Q: The target is glutaredoxin, with this sequence: MSYEELFPKLDAFVESNKVVLFMKGDPEAPKCGFSKKVVEALKNEGVESFAHMNILANDTLREGVKKYSDWPTYPQLYVDGEFVGGCDIVLQMAEDGELHELLLEKGVITA

The starting nanobody is: QLQLVESGGGLVQPGGSLRLSCEASGFLFRFNLMGWYRQAPGKQRELVAYITAGGYTDYADSVKGRFTISRDNAKNTVYLQMNSLRPEDTAIYYCAKMRRGGGVEGVGYWGKGTPVTVSS

Modelled complex:
């Protein structure tokens, strides 16, 4: 699958799911510590279920999502179709209460 | 409600400098990717630079080393410092609220643009 074919599918995926995580492994079995930390941060905010893609399953997907987001690392978090950041940004937002505010604003969680 | 208001464009001689500003309102500015795009006459709109919430920046090859994007979250403002300007930099410069990095397909909202002319 070319990037030209992949990018419209990625658009559809991030637009049709309130929370999307591109990660190494799966939420129940993360394959890297950075991916694990973001999964835990989402669960701590009350997001028990979210869409994901395990980018280790496919090299085209792994390299393609980096180009799609223009972001060189995993995990990558999308909320309401918009790129939020990787591990460091998401964890900083969780620590500052800003991840909670974002998830409330987008209707992912309720007060 | 969502607004992007660009300023700082104008006429400048080759080798000169300009600083563009974009004041944002109506969204959670500090969490969003912000960028500058430009459109030269007869050309497609192209990415110049973008900056993430965490301060990561990326630039088009044609402006690396000459342009600097920055942000001030307290003022909801993103800047583009343009040094060593060339006639080829002549364009309308647009501030953008981006959904993701990369080309114009990743932009969620466009500013009105500010013209920059580099001419002797």
């Amino acid at each position: 699958m070319s990037y030209e074919e992949l990018f419209p599918k990625l658009d559809a995926f991030v637009e049709s799911n309130k929370v999307v995580l591109f990660m190494k492994g799966d939420p129940e079995a993360p394959k890297c510590g950075f991916s694990k930390k973001v999964v835990e941060a989402l669960k701590n905010e009350g997001v028990e279920s979210f869409a994901h893609m395990n980018i280790l399953a496919n090299d085209t997907l792994r390299e393609g999502v980096k180009k799609y987001s223009d972001w060189p690392t995993y995990p990558q978090l999308y909320v309401d179709g918009e790129f939020v950041g990787g591990c460091d940004i998401v964890l900083q937002m969780a620590e500052d209460g800003e991840l909670h505010e974002l998830l409330l604003e987008k209707g992912v969680i309720t007060a | 409600q969502l607004q992007l208001v660009e300023s700082g464009g104008g006429l400048v001689q080759p080798g000169g400098s300009l600083r563009l500003s974009c004041e944002a309102s109506g969204f959670l500015f500090r969490f969003n990717l912000m960028g500058w795009y430009r459109q030269a006459p007869g050309k497609q709109r192209e990415l110049v630079a973008y900056i993430t919430a965490g301060g990561y920046t990326d630039y088009a090859d044609s402006v690396k080393g000459r342009f600097t994007i920055s942000r001030d979250n307290a003022k909801n403002t993103v800047y583009l410092q343009m040094n060593s300007l060339r006639p080829e930099d002549t364009a309308i410069y647009y501030c953008a609220k981006m959904r993701r990095g990369g080309g114009v397909e990743g932009v969620g909202y466009w500013g009105k643009g500010t013209p920059v002319t580099v001419s002797s």

A: All structures and outcomes here come from computation, not measurement.

Q: The first step changes binder Arg30, in CDR1, to Leu. The arginine forms salt bridges with target Glu98 and Glu101. Does that help, hurt or do neither?

A: It hurts predicted binding badly. No reliable pose emerges, but leucine presumably leaves those helical glutamates without a positive partner.

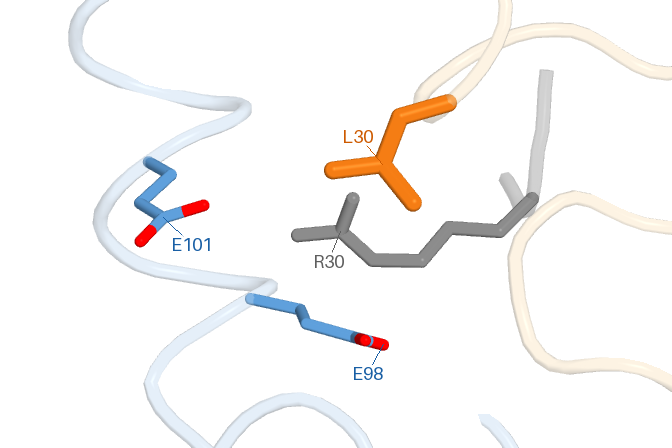
Arg30 to Leu, with the old side chain gray, the new one orange and target Glu98 and Glu101 blue. These views use one predicted model apiece and draw its polar contacts as dashes; only those that persist from model to model count as bonds in the text.

Q: Binder Leu33, also in CDR1, rests against target Phe83. True or false: Leu33 to Glu would outperform the parent sequence.

A: False, it is predicted to fall far short. Its placement is uncertain, though a carboxylate probably suits that hydrophobic ring poorly.

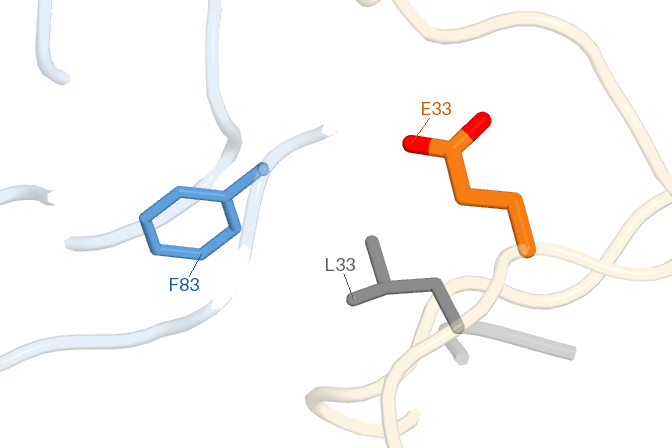
Leu33 to Glu beside target Phe83.

Q: Before I order Arg30 to His, replacing the partner of target Glu98 and Glu101, does it hurt?

A: Yes, predicted binding suffers. The contacts are unresolved, but histidine, shorter and mostly uncharged, is likely a poor source of salt bridges.

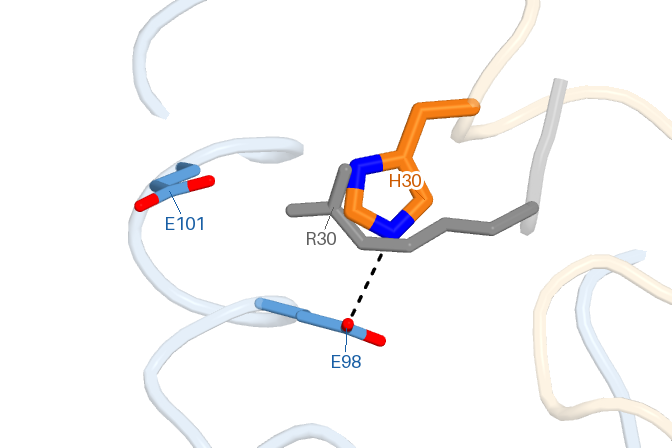
Arg30 to His near target Glu98 and Glu101.

Q: In CDR3, binder Arg99 pairs with target Glu15, touches Glu82 and shares a backbone hydrogen bond with Phe83. Does Arg99 to His bind more tightly?

A: No, modelled binding is weaker, with no dependable pose. Losing the charge pairing with Glu15 is a plausible cause.

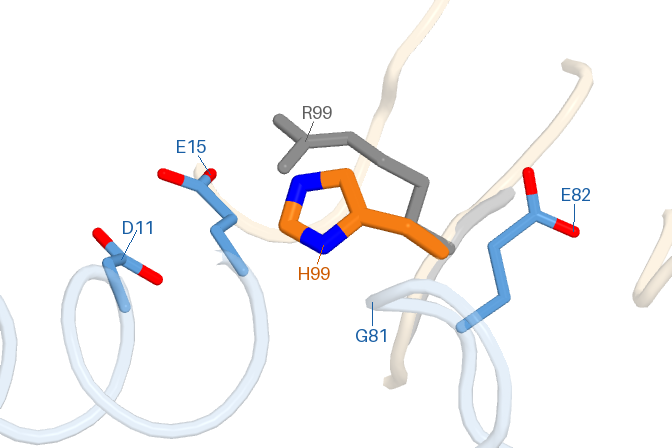
Arg99 to His with target Asp11, Glu15, Gly81 and Glu82.

Q: Binder Arg100 makes a salt bridge to target Asp11, lies against Tyr68 and hydrogen-bonds to its backbone. Would you expect Arg100 to Phe to loosen the hold?

A: Yes, the predicted hold loosens greatly. The geometry is unclear, but a phenyl ring can supply neither polar interaction, which may explain it.

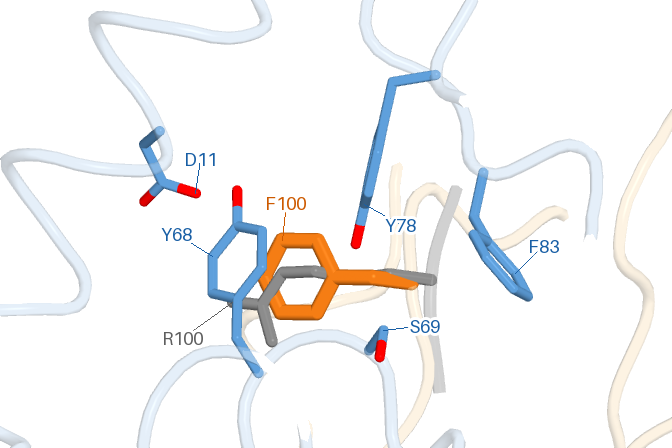
Arg100 to Phe among target Asp11, Tyr68 and Tyr78.

Q: Binder Gly101 shares a backbone hydrogen bond with target Ser69. How does Gly101 to Asp rate?

A: It hurts severely in the prediction, and no convincing pose results. The added negative charge may be unwelcome near target Asp70.

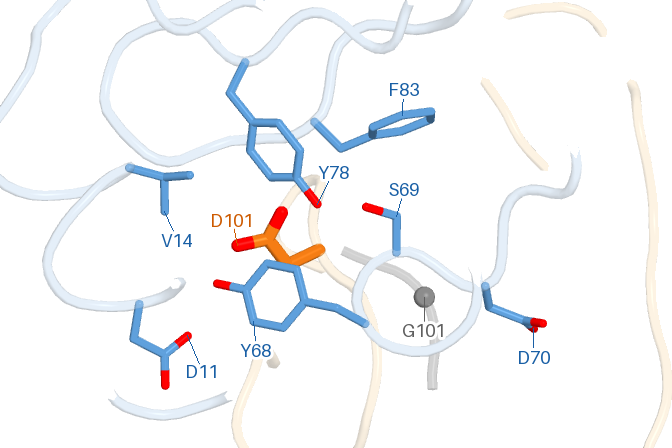
Gly101 to Asp, laid onto the parent's pose, near target Tyr68, Ser69, Asp70 and Phe83.

Q: In CDR2, binder Tyr50 touches target Asp70 and hydrogen-bonds to its side chain and backbone. True or false: Tyr50 to Asp would beat the parent sequence.

A: False, it is expected to do much worse. Without a trustworthy pose, I can only infer that aspartate gives up those bonds and repels Asp70.

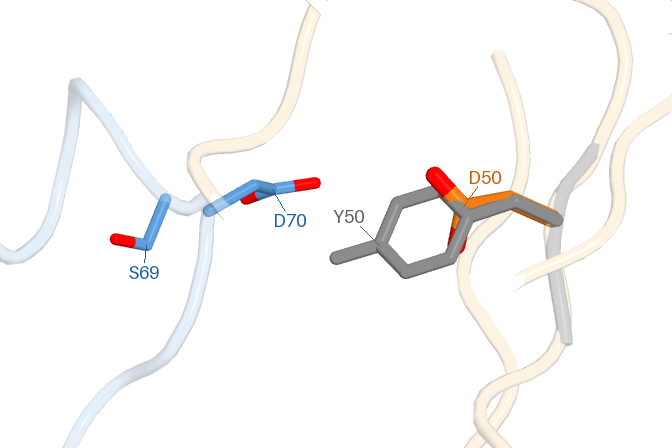
Tyr50 to Asp, laid onto the parent's pose, beside target Ser69 and Asp70.

Q: Binder Thr52, in CDR2, only grazes target Trp71 and Ile89. Before Thr52 to Leu goes on the order sheet, does it hurt?

A: No, it helps predicted binding and joins the parent sequence. Leucine settles against target Trp71 and Phe83, so its larger nonpolar side chain probably fills this aromatic patch better.

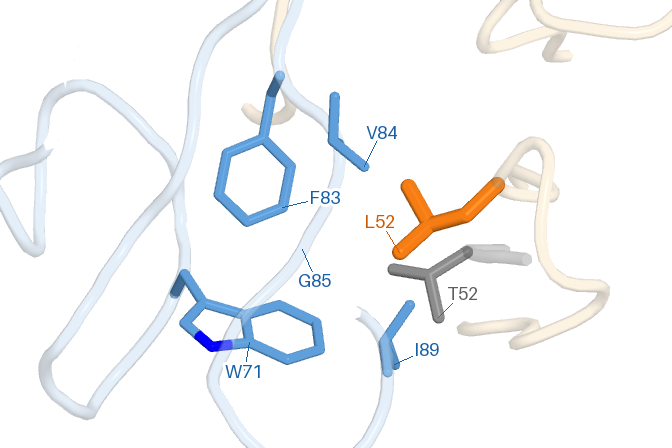
Thr52 to Leu with target Trp71, Phe83 and Ile89.

Q: Binder Tyr56, in the same loop, now leans on target Trp71 and Ile89. Does Tyr56 to Gly bind more tightly than the new parent?

A: No, computed binding weakens. Glycine keeps only a glancing contact with Ile89, suggesting that the ring provides useful hydrophobic coverage.

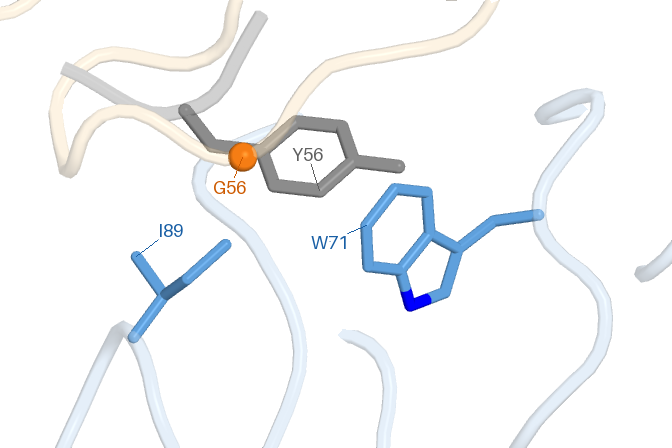
Tyr56 to Gly beside target Trp71 and Ile89.

Q: In this parent, binder Arg100 contacts target Tyr68 and hydrogen-bonds to its backbone. Would Arg100 to Leu loosen the hold?

A: Yes, sharply, according to the prediction. The variant cannot be placed reliably, but leucine's side chain donates no hydrogen bond and carries no charge, and both losses may matter.

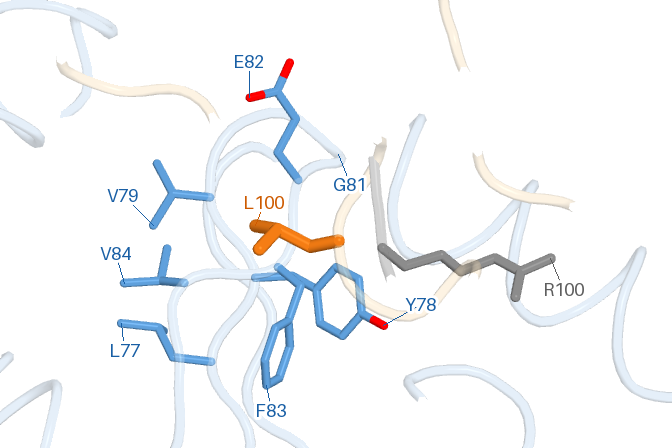
Arg100 to Leu, laid onto the parent's pose, with target Tyr78, Glu82 and Phe83.

Q: Rate Arg100 to Lys, at that same contact with target Tyr68: helpful, harmful or neutral?

A: Harmful to predicted binding. Lysine keeps the hydrogen bond and touches target Tyr68 and Ser69, so the contacts don't explain the loss. Arginine's broad, flat tip may simply fit better.

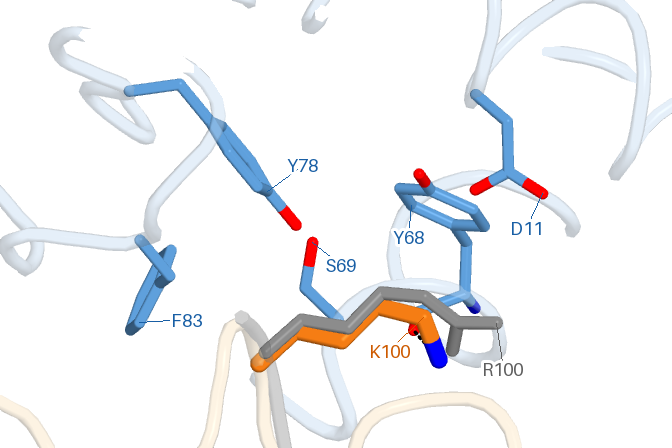
Arg100 to Lys among target Asp11, Tyr68 and Ser69.

Q: True or false: Gly101 to Pro, where the binder's backbone hydrogen-bonds to target Ser69, would outperform the parent sequence.

A: True, by a wide predicted margin, and the substitution is carried forward. Proline trades the hydrogen bond for packing against target Ser69 and Phe83, and binder Asp58 no longer sits close to the like-charged target Asp70. Proline may also stiffen CDR3 in a suitable shape.

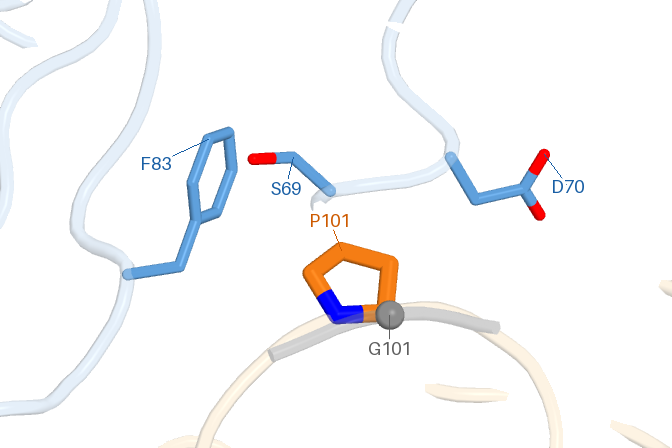
Gly101 to Pro with target Ser69, Asp70 and Phe83.

Q: Next along CDR3, binder Gly102 just brushes target Asp70. Before I order Gly102 to Asp, does it hurt?

A: Yes, modelled binding suffers greatly. Aspartate touches target Tyr68, but charge repulsion from Asp70 or the loss of glycine's backbone freedom may outweigh that.

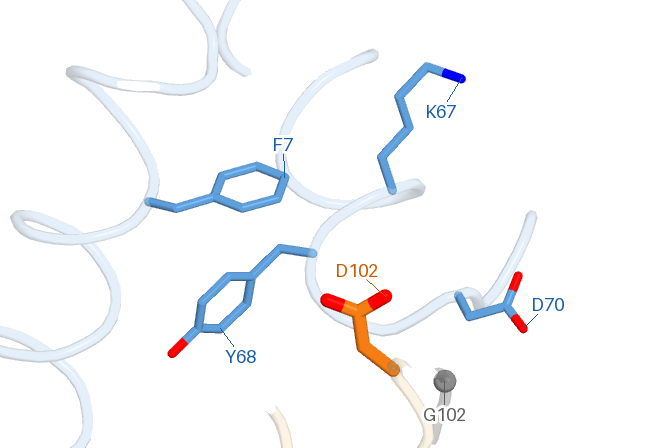
Gly102 to Asp near target Lys67, Tyr68 and Asp70.

Q: Binder Arg100 now pairs with target Asp11, bonds to the Tyr68 backbone and lies against Tyr68 and Tyr78. Does Arg100 to Met bind more tightly?

A: No, predicted binding is far weaker. Methionine touches target Tyr68 and Ser69 without the polar bonds. Binder Arg99 picks up a salt bridge to Asp11, apparently too little compensation.

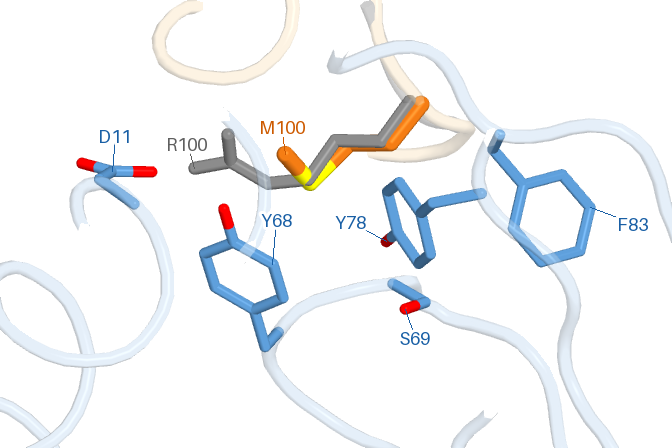
Arg100 to Met among target Asp11, Tyr68, Ser69 and Tyr78.

Q: Binder Phe29, in CDR1, has no consistent contact with the target. Would you expect Phe29 to Val to loosen the hold?

A: No, the modelled hold tightens, and valine enters the parent sequence. It makes no lasting contact either, but other residues shift. Binder Asn32 now touches target Glu82 and hydrogen-bonds to Lys106, and binder Arg100 reaches target Ser69. Meanwhile binder Leu28 leaves target Glu105, and binder Arg30 loses its bridge to target Glu101. The benefit seems indirect, perhaps through a reshaped CDR1.

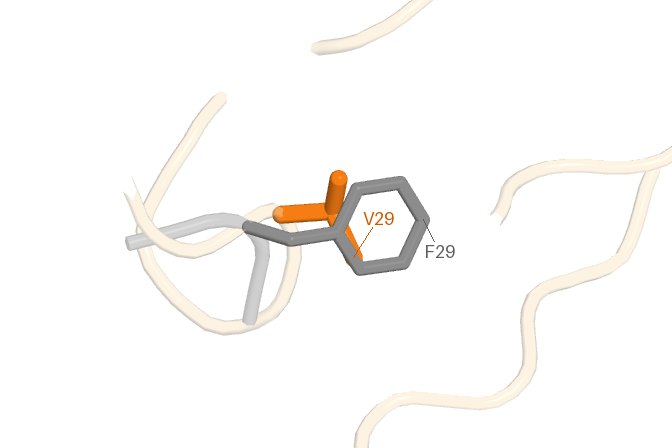
Phe29 to Val, with no target residue close enough to be drawn.

Q: Binder Arg99 still has its salt bridge to target Glu15 and backbone bond to Phe83. How would you rate Arg99 to Lys?

A: Neutral in the prediction, so arginine stays. Lysine preserves both interactions, suggesting that a long, positive side chain suffices here.

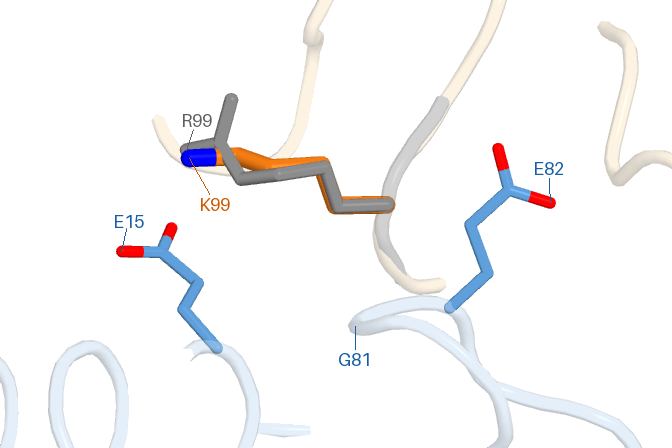
Arg99 to Lys with target Glu15, Gly81 and Glu82.

Q: Binder Arg30 now bridges to target Glu98. True or false: Arg30 to Lys would outperform the parent sequence.

A: False, the two are predicted to tie, and the parent stands. Lysine pairs with target Glu101 instead, so either glutamate seems an adequate partner.

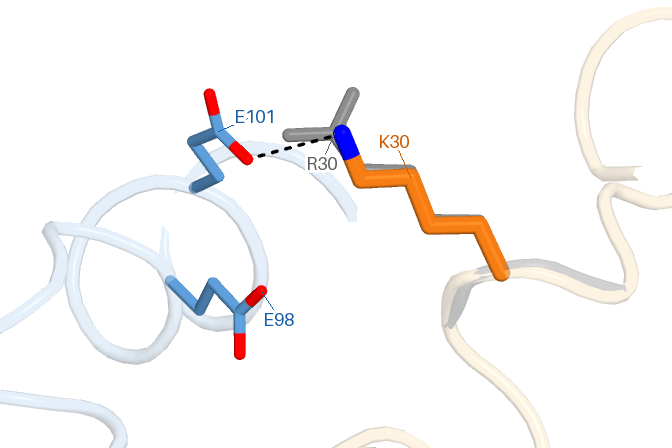
Arg30 to Lys near target Glu98 and Glu101.

Q: Binder Leu33 now touches target Glu82 and hydrogen-bonds to it through its own backbone. Before I order Leu33 to Ile, does this step hurt?

A: No, it is computed to be essentially neutral, and leucine remains. Isoleucine rests on target Phe83 instead, apparently an even exchange.

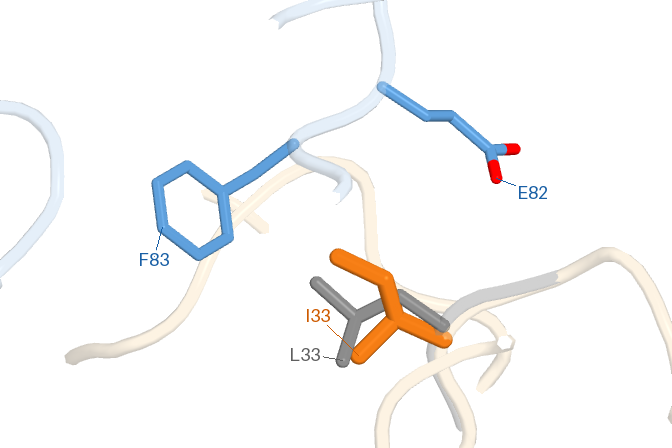
Leu33 to Ile beside target Glu82 and Phe83.

Q: Which design is best overall?

A: The one combining Thr52 to Leu, Gly101 to Pro and Phe29 to Val. It is predicted to bind far better than the start, with a confidently modelled interface. Its sequence is: QLQLVESGGGLVQPGGSLRLSCEASGFLVRFNLMGWYRQAPGKQRELVAYILAGGYTDYADSVKGRFTISRDNAKNTVYLQMNSLRPEDTAIYYCAKMRRPGGVEGVGYWGKGTPVTVSS

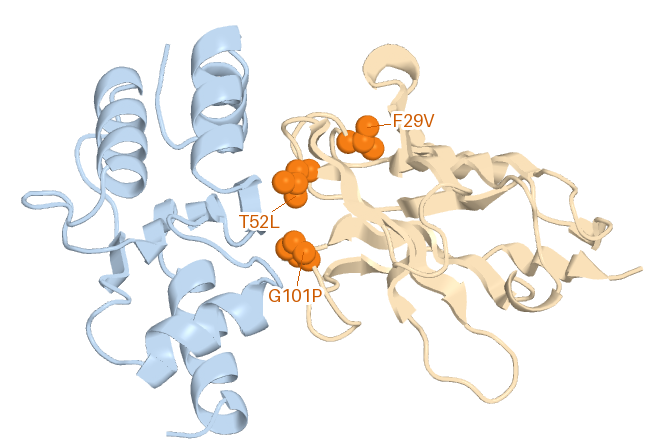
The final complex, with the target pale blue, the binder pale orange and side chains that differ from the start as orange spheres.

Q: What does this target want from a binder?

A: The predictions favor positive side chains facing its acidic residues. Arginine or lysine serves at binder position 30, opposite target Glu98 or Glu101, and at position 99, opposite Glu15, while histidine falls short at both. Position 100, by target Asp11 and Tyr68, prefers arginine to every replacement tried, even lysine.

They also favor nonpolar cover over target Trp71, Phe83 and Ile89, supplied by binder Leu52, Tyr56 and Pro101, with leucine or isoleucine nearby at 33. Away from direct contact, valine does better than phenylalanine at 29. Binder Phe31, Asn32 and Lys97 contribute modelled contacts too, though no substitution tests them.

Judging by the predictions, avoid removing those positive charges, stripping the ring from position 56, or placing acidic side chains at binder positions 33, 50, 101 or 102.